Redesigning a minibinder against a FAS1-like dehydratase domain

The starting design is a 66-residue minibinder that meets its target, a FAS1-like dehydratase domain-containing protein, with a strand and a helix.

Target: MPLDPAVIGTELPPSTLTVDAGRLRFLAKAIGETNPVFTDDAAAKAAGHQSLPVPPTFLFSIELEQPDPFAWMARLGVDLRTVLHGEQRFDYHSVAHAGDTLTARPRIVDIYSKKGGALEFVVKQTDVTRADGTAVAELTSVIVIRNPGAAA

Starting design: MKRLIIEILPDDDDDDERVKIQVRLQDGDKEKTFNVEYPLAFFKSNSDENRLFYKTMLRAGNKLLP

In silico complex, binder last:
């Protein structure tokens, strides 16, 4: 089930999220984060933040706010059961804070295969900006597709 | 400039039944690298493996902020 290289350059639907402090606190608790900068407004202010800072990796969650955040893979004919997250990179330019409205704009930037097509790779790059257009981060995701039909 | 990279490392010989994840944290000219390994049998599906990747990623990201 080879991916069509003509999809390289495709812009995927953007996602917008206003960052909620409660969600940041919930995430910190869920991952066992104990640094009060991430959960306590007074500690965040003492560290120089106007509100709770958004961890760089939380920015990955913006795209998950869509009702069907994986629809783009299904449109490519990808069975999600075959998918692994192979690599994630964050290039961080500025700190976002609770209360910011952030827009994530993803695009497919590369497709390639290895092991005779047994592994296919989709590279997605996402630009994250504030409402005023200021860059927060670039995210790069390498998604690995295991093709059982190519097991010969 | 701060950069975070999380990747599954290539299998050395395909006879290892382990998942190897490398995390690199860059802050200016400083870099920290650490690797974690888990038995492949620990994962019952790609979804389980993806959850661990995501959790590893989230925990690593908080280390980049002051």
């Amino acid at each position: 089930m080879p991916l069509d290289p003509a999809v390289i350059g495709t812009e995927l639907p953007p996602s917008t999220l206003t960052v909620d402090a409660g969600r940041l606190r919930f995430l910190a608790k869920a991952i066992g984060e104990t640094n009060p900068v991430f959960t306590d407004d007074a500690a965040a202010k003492a560290a120089g933040h106007q509100s709770l800072p958004v961890p760089p990796t939380f920015l990955f969650s913006i795209e998950l706010e869509q009702p069907d955040p994986f629809a783009w893979m299904a449109r490519l004919g990808v069975d999600l059961r075959t998918v692994l997250h192979g690599e994630q990179r964050f290039d961080y330019h500025s700190v976002a804070h609770a209360g910011d409205t952030l827009t994530a704009r993803p695009r497919i930037v590369d497709i390639y295969s290895k092991k005779g097509g047994a592994l296919e790779f989709v590279v997605k790059q996402t630009d994250v900006t504030r409402a005023d257009g200021t860059a927060v981060a670039e995210l790069t995701s390498v998604i690995v597709i295991r093709n059982p039909g190519a097991a010969a | 400039m701060k950069r975070l990279i999380i990747e599954i490392l290539p299998d050395d010989d395909d006879d290892d039944e382990r998942v190897k994840i490398q995390v690199r944290l860059q802050d200016g000219d400083k870099e920290k690298t650490f690797n974690v390994e888990y038995p492949l049998a620990f994962f019952k599906s790609n979804s389980d493996e993806n959850r661990l990747f995501y959790k590893t990623m989230l925990r690593a990201g908080n280390k980049l902020l002051p």

The binder's first strand pairs with the target's strand from Gly86 to Tyr92. Its second helix runs alongside, from the target's Leu84, past Thr57 and Phe60, to a patch around Phe38. All structures and binding outcomes here come from computer prediction, and none is measured. Changes always refer to the binder, and each mutant is built on and compared with the working design, the best so far.

1. Problem: The binder's strand residue Ile8 makes a backbone hydrogen bond with the target's Gly86. What does I8L do? Solution: Predicted binding is improved. Leucine keeps the bond and packs against the target's Leu84 and Gly86, probably because branching farther from the backbone extends its reach. The change is kept.

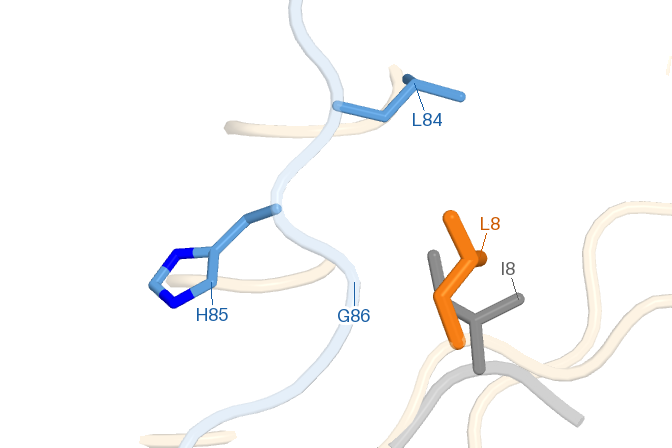
The I8L change beside the target's Leu84, His85 and Gly86, with the old side chain gray, the new one orange and target residues blue. Throughout, dashed lines are the polar contacts of just the one model drawn; the description keeps to bonds found in a majority of the models.

2. Problem: The binder's Leu4 and Ile6 pack on the target's Phe90, while its helix residue Asn50 hydrogen-bonds to the backbone of the target's Val83 and His85. How does L4F+I6V+N50H fare? Solution: It is strongly disfavored by the calculation. No reliable pose emerges, so the cause stays open.

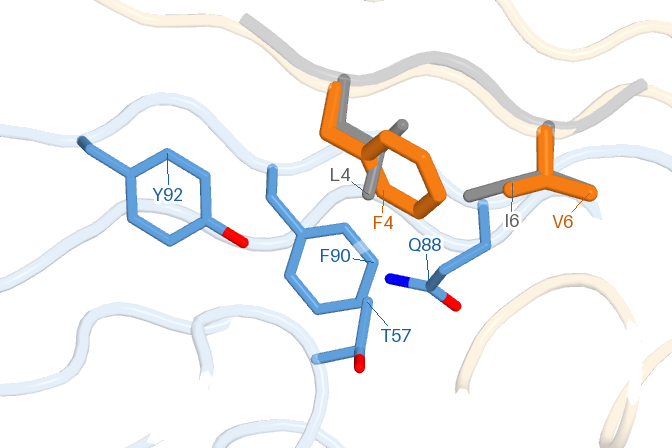
L4F and I6V near the target's Thr57, Gln88, Phe90 and Tyr92.

3. Problem: What about L4Q+F53L+L65P? Binder Leu4 touches target Phe90, binder Phe53 covers target His85 through Gln88, and binder Leu65 sits against target Phe38, Pro53, Pro56 and Val95. Solution: The modelled interface deteriorates sharply, leaving no dependable pose. A polar side chain in a greasy spot, a lost ring and a helix-breaking proline could each contribute.

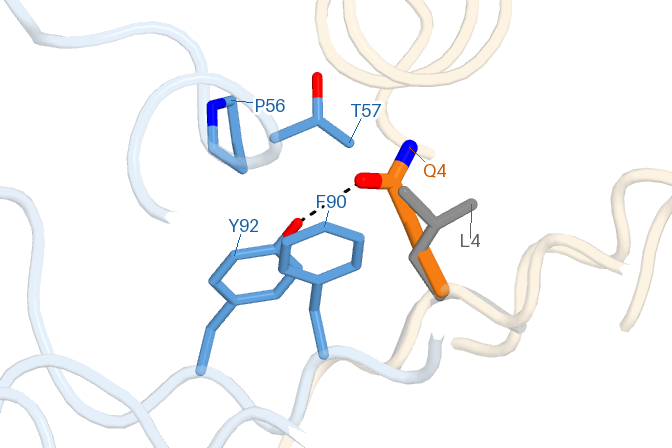
L4Q with the target's Pro56, Thr57, Phe90 and Tyr92.

4. Problem: I6W+N62R+L65A alters the binder's Ile6 on target Phe90, its Leu65 in the Phe38 patch, and its Asn62, which hydrogen-bonds to target Glu33. What follows? Solution: The mutant is predicted to bind more weakly. Arg62 turns to the backbone of the target's Ile31 and Gly32, Trp6 leaves Phe90, and Ala65 reaches only Phe38. Thinner packing may be responsible.

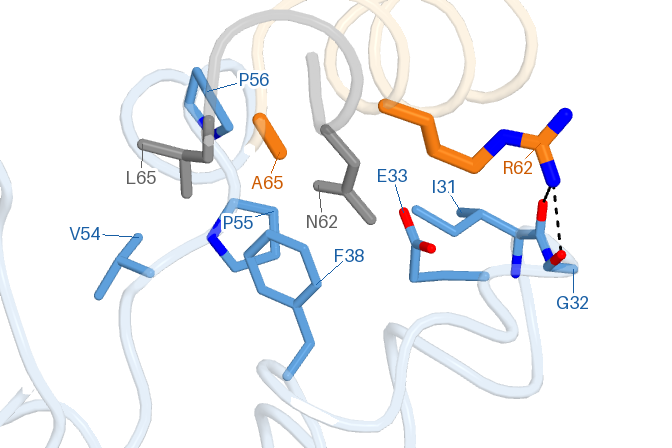
N62R and L65A near the target's Ile31, Gly32, Glu33 and Phe38.

5. Problem: The binder's helix residue Asn46 hydrogen-bonds to the backbone of target Arg81, and its Leu65 makes hydrophobic contacts around Phe38. What happens with N46D+L65K? Solution: Predicted binding is essentially unchanged, and the working design stays. The old bond and patch contacts go, but Asp46 forms a salt bridge with target Arg146, and Lys65 with target Glu33. These gains plausibly offset the losses.

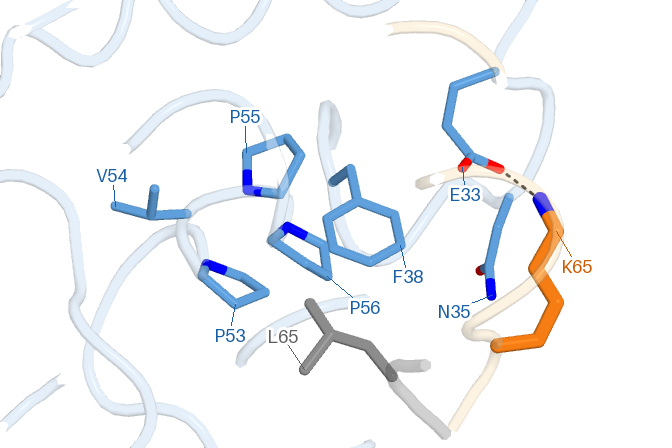
L65K with the target's Glu33, Phe38 and Pro56.

6. Problem: The binder's strand residue Arg3 packs on target Arg89 and forms a salt bridge with Asp91, while its Asn46 bonds to Arg81. How does R3E+N46D compare? Solution: Predicted binding is greatly reduced. Asp46 again finds the target's Arg146, but Glu3 puts a negative charge beside Asp91. Since the previous mutant tolerates Asp46, the charge reversal is the likelier cause.

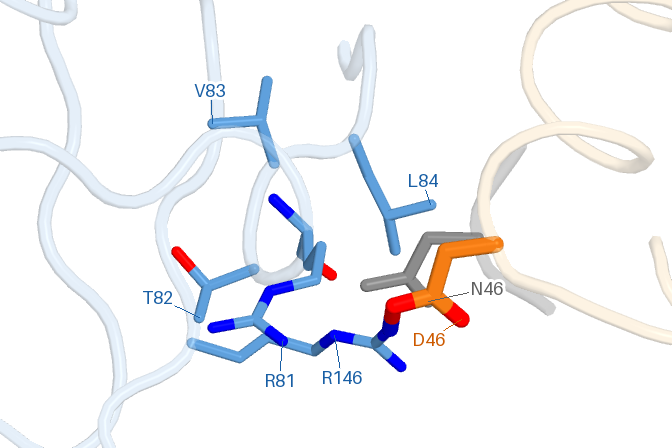
N46D near the target's Arg81, Leu84 and Arg146.

7. Problem: Along the binder's helix, Phe53 covers the target's strand, Leu58 touches target Ile31, and Leu65 occupies the Phe38 patch. What comes of F53M+L58M+L65F? Solution: The calculation sees little difference, so nothing is kept. Met53 retains the target's His85 and Glu87, Met58 meets Leu27 and Thr57, and Phe65 holds most of the patch. These sizeable hydrophobic side chains seem to be adequate substitutes.

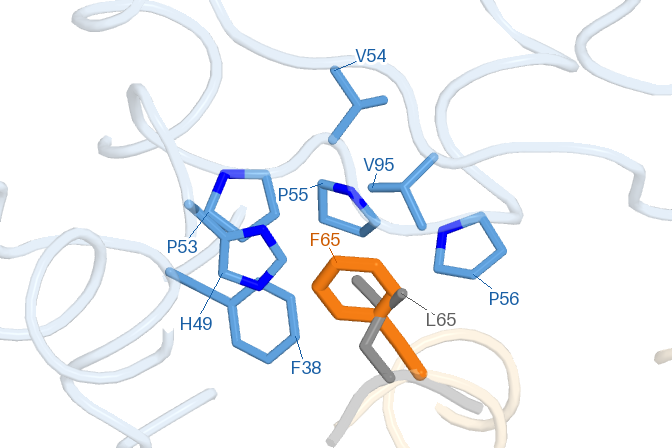
L65F with the target's Phe38, Pro56 and Val95.

8. Problem: What does K2R+N46D+M57I do? Binder Lys2 pairs with and packs on target Tyr92, binder Asn46 bonds to target Arg81, and binder Met57 nestles among target Thr57, Phe60, Gln88 and Phe90. Solution: It is disfavored by the calculation. Arg2 keeps only the backbone bond, Asp46 pairs with target Arg146, and Ile57 retains methionine's partners. The contacts offer no clear explanation.

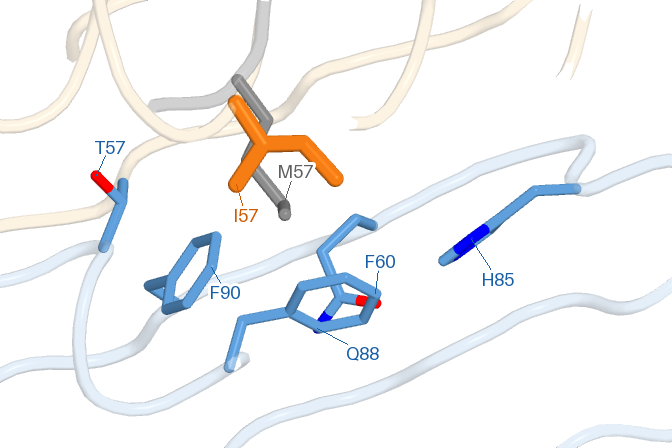
M57I among the target's Thr57, Phe60, Gln88 and Phe90.

9. Problem: The ring of binder Phe53 lies over the target's His85 through Gln88. What is the effect of F53G alone? Solution: The modelled interface deteriorates. Gly53 makes no lasting contact, and the binder's Asn46 loses its bond to Arg81. The target's Gly86, lacking a side chain, probably leaves a flat surface that benefits from cover, and glycine may also loosen the binder's helix.

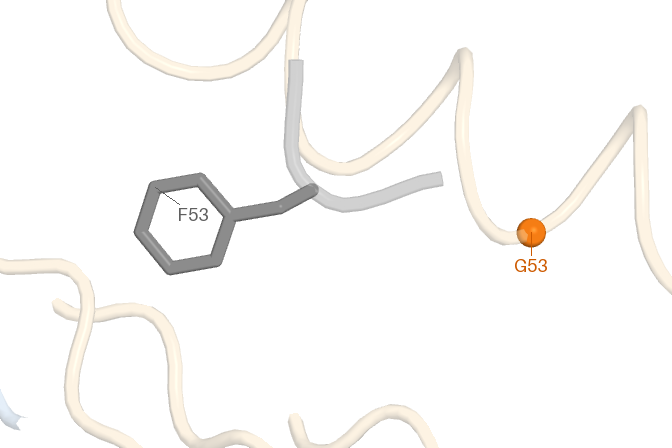
F53G, with the old binder laid onto the new pose and no target residue close enough to draw.

10. Problem: The binder's loop residue Pro10 has no persistent contact, and its Asn62 touches the target's Glu33, Phe38 and Pro55. How does P10L+N62Q fare? Solution: Predicted binding is improved, and both changes go forward. Leu10 reaches target Val144, while Gln62 packs on Ile31, Glu33 and Pro55. The added hydrophobic contact is an appealing explanation, though it is not tested alone.

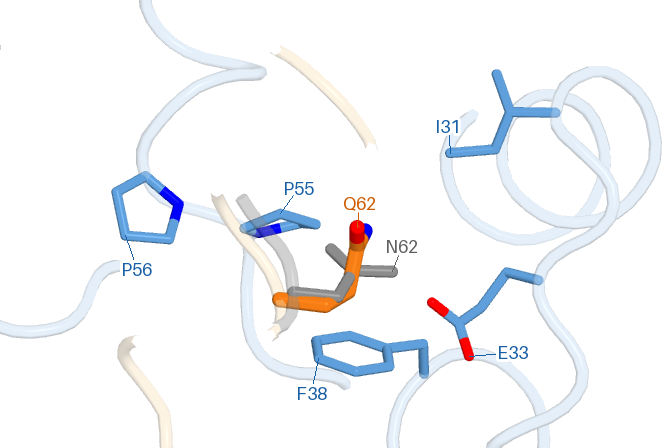
N62Q near the target's Ile31, Glu33, Phe38 and Pro55.

11. Problem: Binder Asp12, in the same loop, makes no regular contact, whereas binder Asn46 sits by target Arg81 and Leu84. What happens with D12Y+N46S? Solution: The mutant is predicted to bind much more weakly. Tyr12 finds the target's Lys115 and Leu119, but Ser46 loses touch with the target. Serine may be too short to anchor this end of the helix.

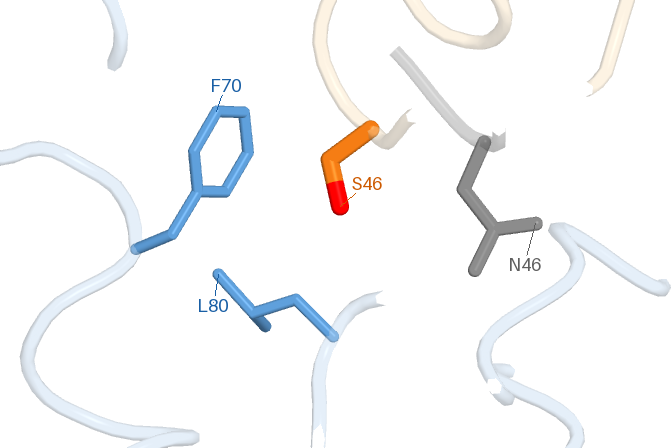
N46S with the target's Phe70 and Leu80, the old binder laid onto the new pose.

12. Problem: I6T+L58F+R59K changes the binder's Ile6, on target Phe90, its Leu58, on Leu27 and Ile31, and its Arg59, which grazes Ile31. What is the result? Solution: The calculation favors it, and all three changes stay. Thr6 keeps the backbone bond to target Gln88 without packing on Phe90, and Lys59 remains peripheral. The binder's Phe58 packs on target Leu27 and Thr57, and its Tyr54 gains a hydrogen bond to His85. A better-seated helix may explain the gain.

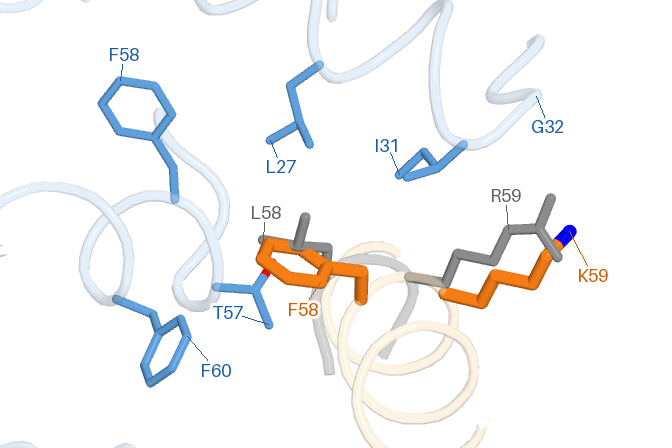
L58F and R59K near the target's Leu27, Ile31, Thr57 and Phe60.

13. Problem: Binder Asn46 now hydrogen-bonds to the target's Arg81, Thr82 and Arg146, and binder Phe53 still covers the target's strand. How does N46F+F53W compare? Solution: Predicted binding is severely reduced, with no trustworthy pose. Phenylalanine cannot make asparagine's side-chain hydrogen bonds, and either larger residue might crowd the interface.

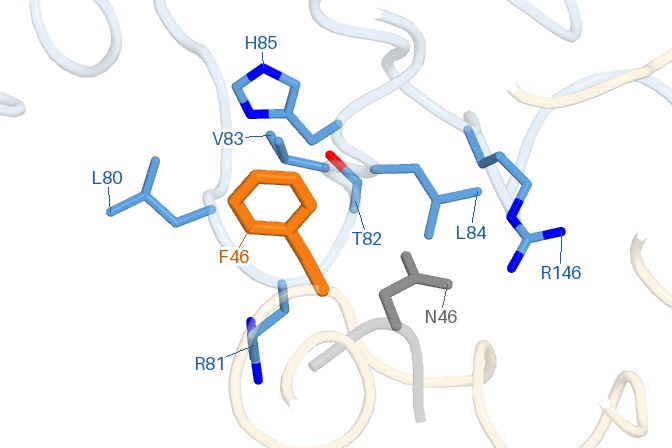
N46F, laid onto the earlier design's pose, by the target's Arg81, Thr82, Leu84 and Arg146.

14. Problem: The binder's strand residue Glu7 lies near the like-charged target Glu87, which binder Phe53 also touches. What does E7N+F53L do? Solution: The modelled interface deteriorates badly. Asn7 removes the charge pairing and packs on Glu87, but Leu53 reaches only target His85. Leucine may cover this surface poorly, though glycine alone costs less, so lost cover is unlikely to be the whole story.

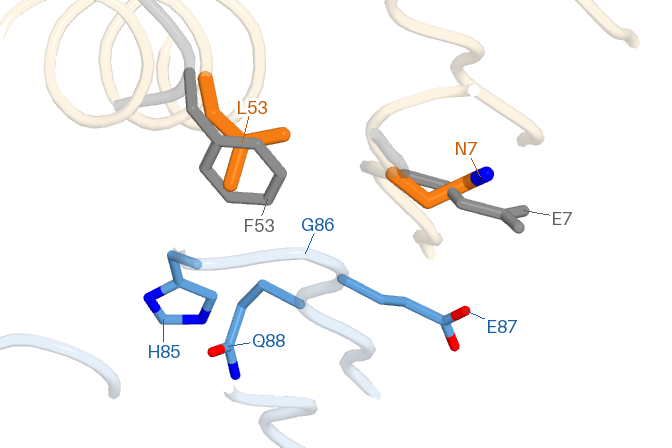
F53L and E7N beside the target's His85, Gly86, Glu87 and Gln88.

15. Problem: The binder's Phe58 rests on the target's Leu27 and Thr57. What follows from F58A? Solution: Predicted binding is reduced. Ala58 touches target Ile31 and Thr57 but misses Leu27, suggesting that this hydrophobic site rewards a larger side chain.

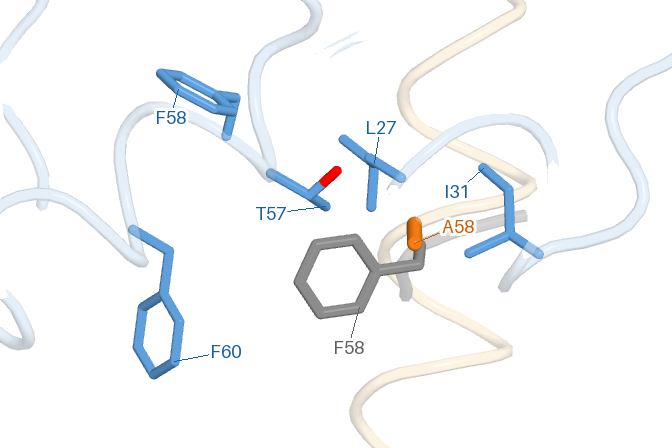
F58A with the target's Leu27, Ile31, Thr57 and Phe60.

16. Problem: Binder Leu4 packs on target Phe90, and binder Leu65 now touches target Phe38, Pro53, Pro55, Tyr92 and Val95. How does L4F+L65I fare? Solution: It is predicted to bind more weakly. Phe4 keeps Phe90 and adds target Thr57, which the binder's Met57 loses, while Ile65 only brushes Phe38. Vacating the patch with nothing in return could account for the drop.

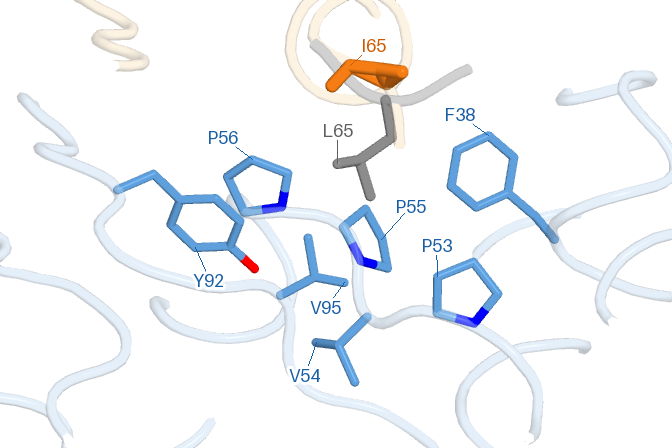
L65I near the target's Phe38, Pro53, Tyr92 and Val95.

17. Problem: What about N46D+L65V, which replaces the binder's hydrogen-bonding Asn46 by target Arg81 and Thr82, and its Leu65 in the Phe38 patch? Solution: The calculation disfavors it. Asp46 trades its backbone partners for a salt bridge to target Arg146, and Val65 falls short of Tyr92 and Val95. Valine's shorter reach may matter, though Asp46 could share the cost.

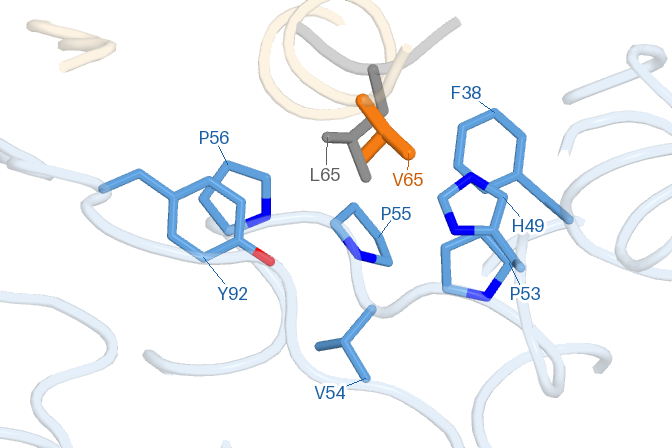
L65V with the target's Phe38, Pro53, Pro55 and Tyr92.

18. Problem: Binder Gln62 touches target Ile31 and Pro55 and now hydrogen-bonds to Glu33, while the binder's terminal Pro66 skims the surface around Phe38. What comes of Q62N+P66L? Solution: The modelled interface improves, and both changes are kept. The restored Asn62 bonds to Glu33, and both it and Leu66 pack on Phe38. Fuller burial of that ring is a plausible reason.

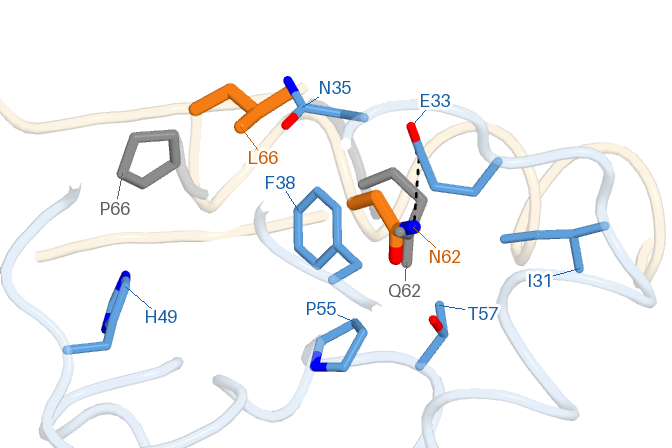
Q62N and P66L near the target's Glu33, Phe38 and Pro55.

19. Problem: Binder Leu4 pairs with the backbone of target Phe90 and packs on that residue. What does L4K do? Solution: It is heavily disfavored by the calculation. Lys4 holds no contact and the pose shifts, with the binder's Arg24 pairing with Phe90 instead and its Arg3 losing target Asp91. Burying a charge here is probably too costly.

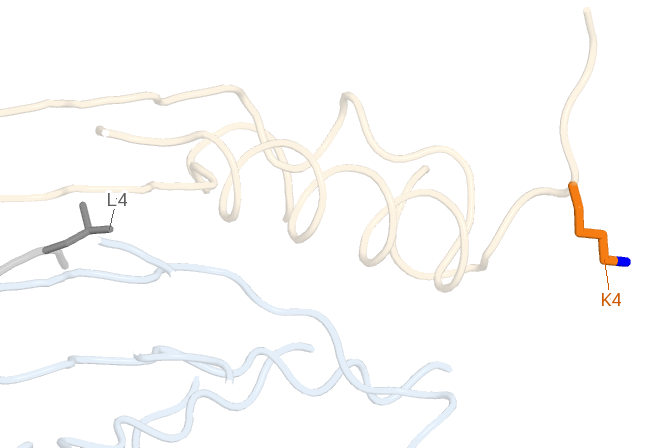
L4K, with the old binder laid onto the new pose and no target residue close enough to draw.

The best design is mutant 18, carrying I6T+I8L+P10L+L58F+R59K+P66L. Its interface is modelled with confidence, and it is predicted to bind far more tightly than the start.

Final design: MKRLITELLLDDDDDDERVKIQVRLQDGDKEKTFNVEYPLAFFKSNSDENRLFYKTMFKAGNKLLL

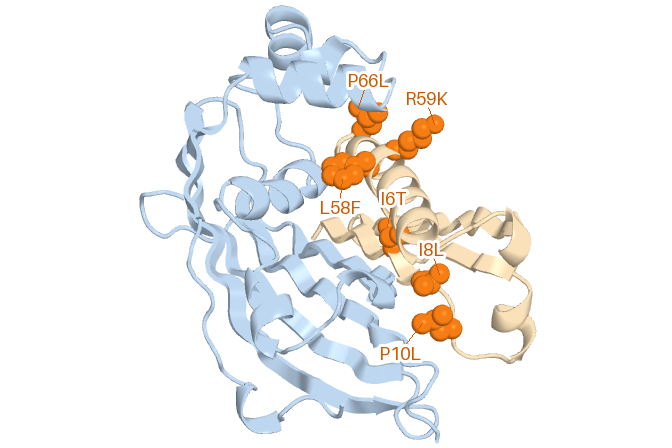
The final complex, with the target pale blue, the binder pale orange and side chains that differ from the start as orange spheres.

The predictions favor a binder strand paired with the target's Gly86 to Tyr92. On the binder, that means a positive residue at position 3 facing Asp91, leucine at 4 against Phe90, and leucine at 8 reaching Leu84. Position 6 can be small and polar.

On the binder's helix, the favored design has Asn46 and Asn50 bonding to the target's backbone, Phe53 covering the surface around Gly86, and Met57 and Phe58 packing around target Thr57 and Phe60. Binder Asn62, Leu65 and Leu66 gather around target Phe38. The binder's Leu10 and Leu66 both add hydrophobic contact at the edges, though neither is tested alone.

The clearest things to avoid in the binder, according to the calculation, are lysine at 4 and tiny side chains at 53 or 58. Combined changes also caution against an acid at 3, serine or phenylalanine at 46, and short or beta-branched residues at 65.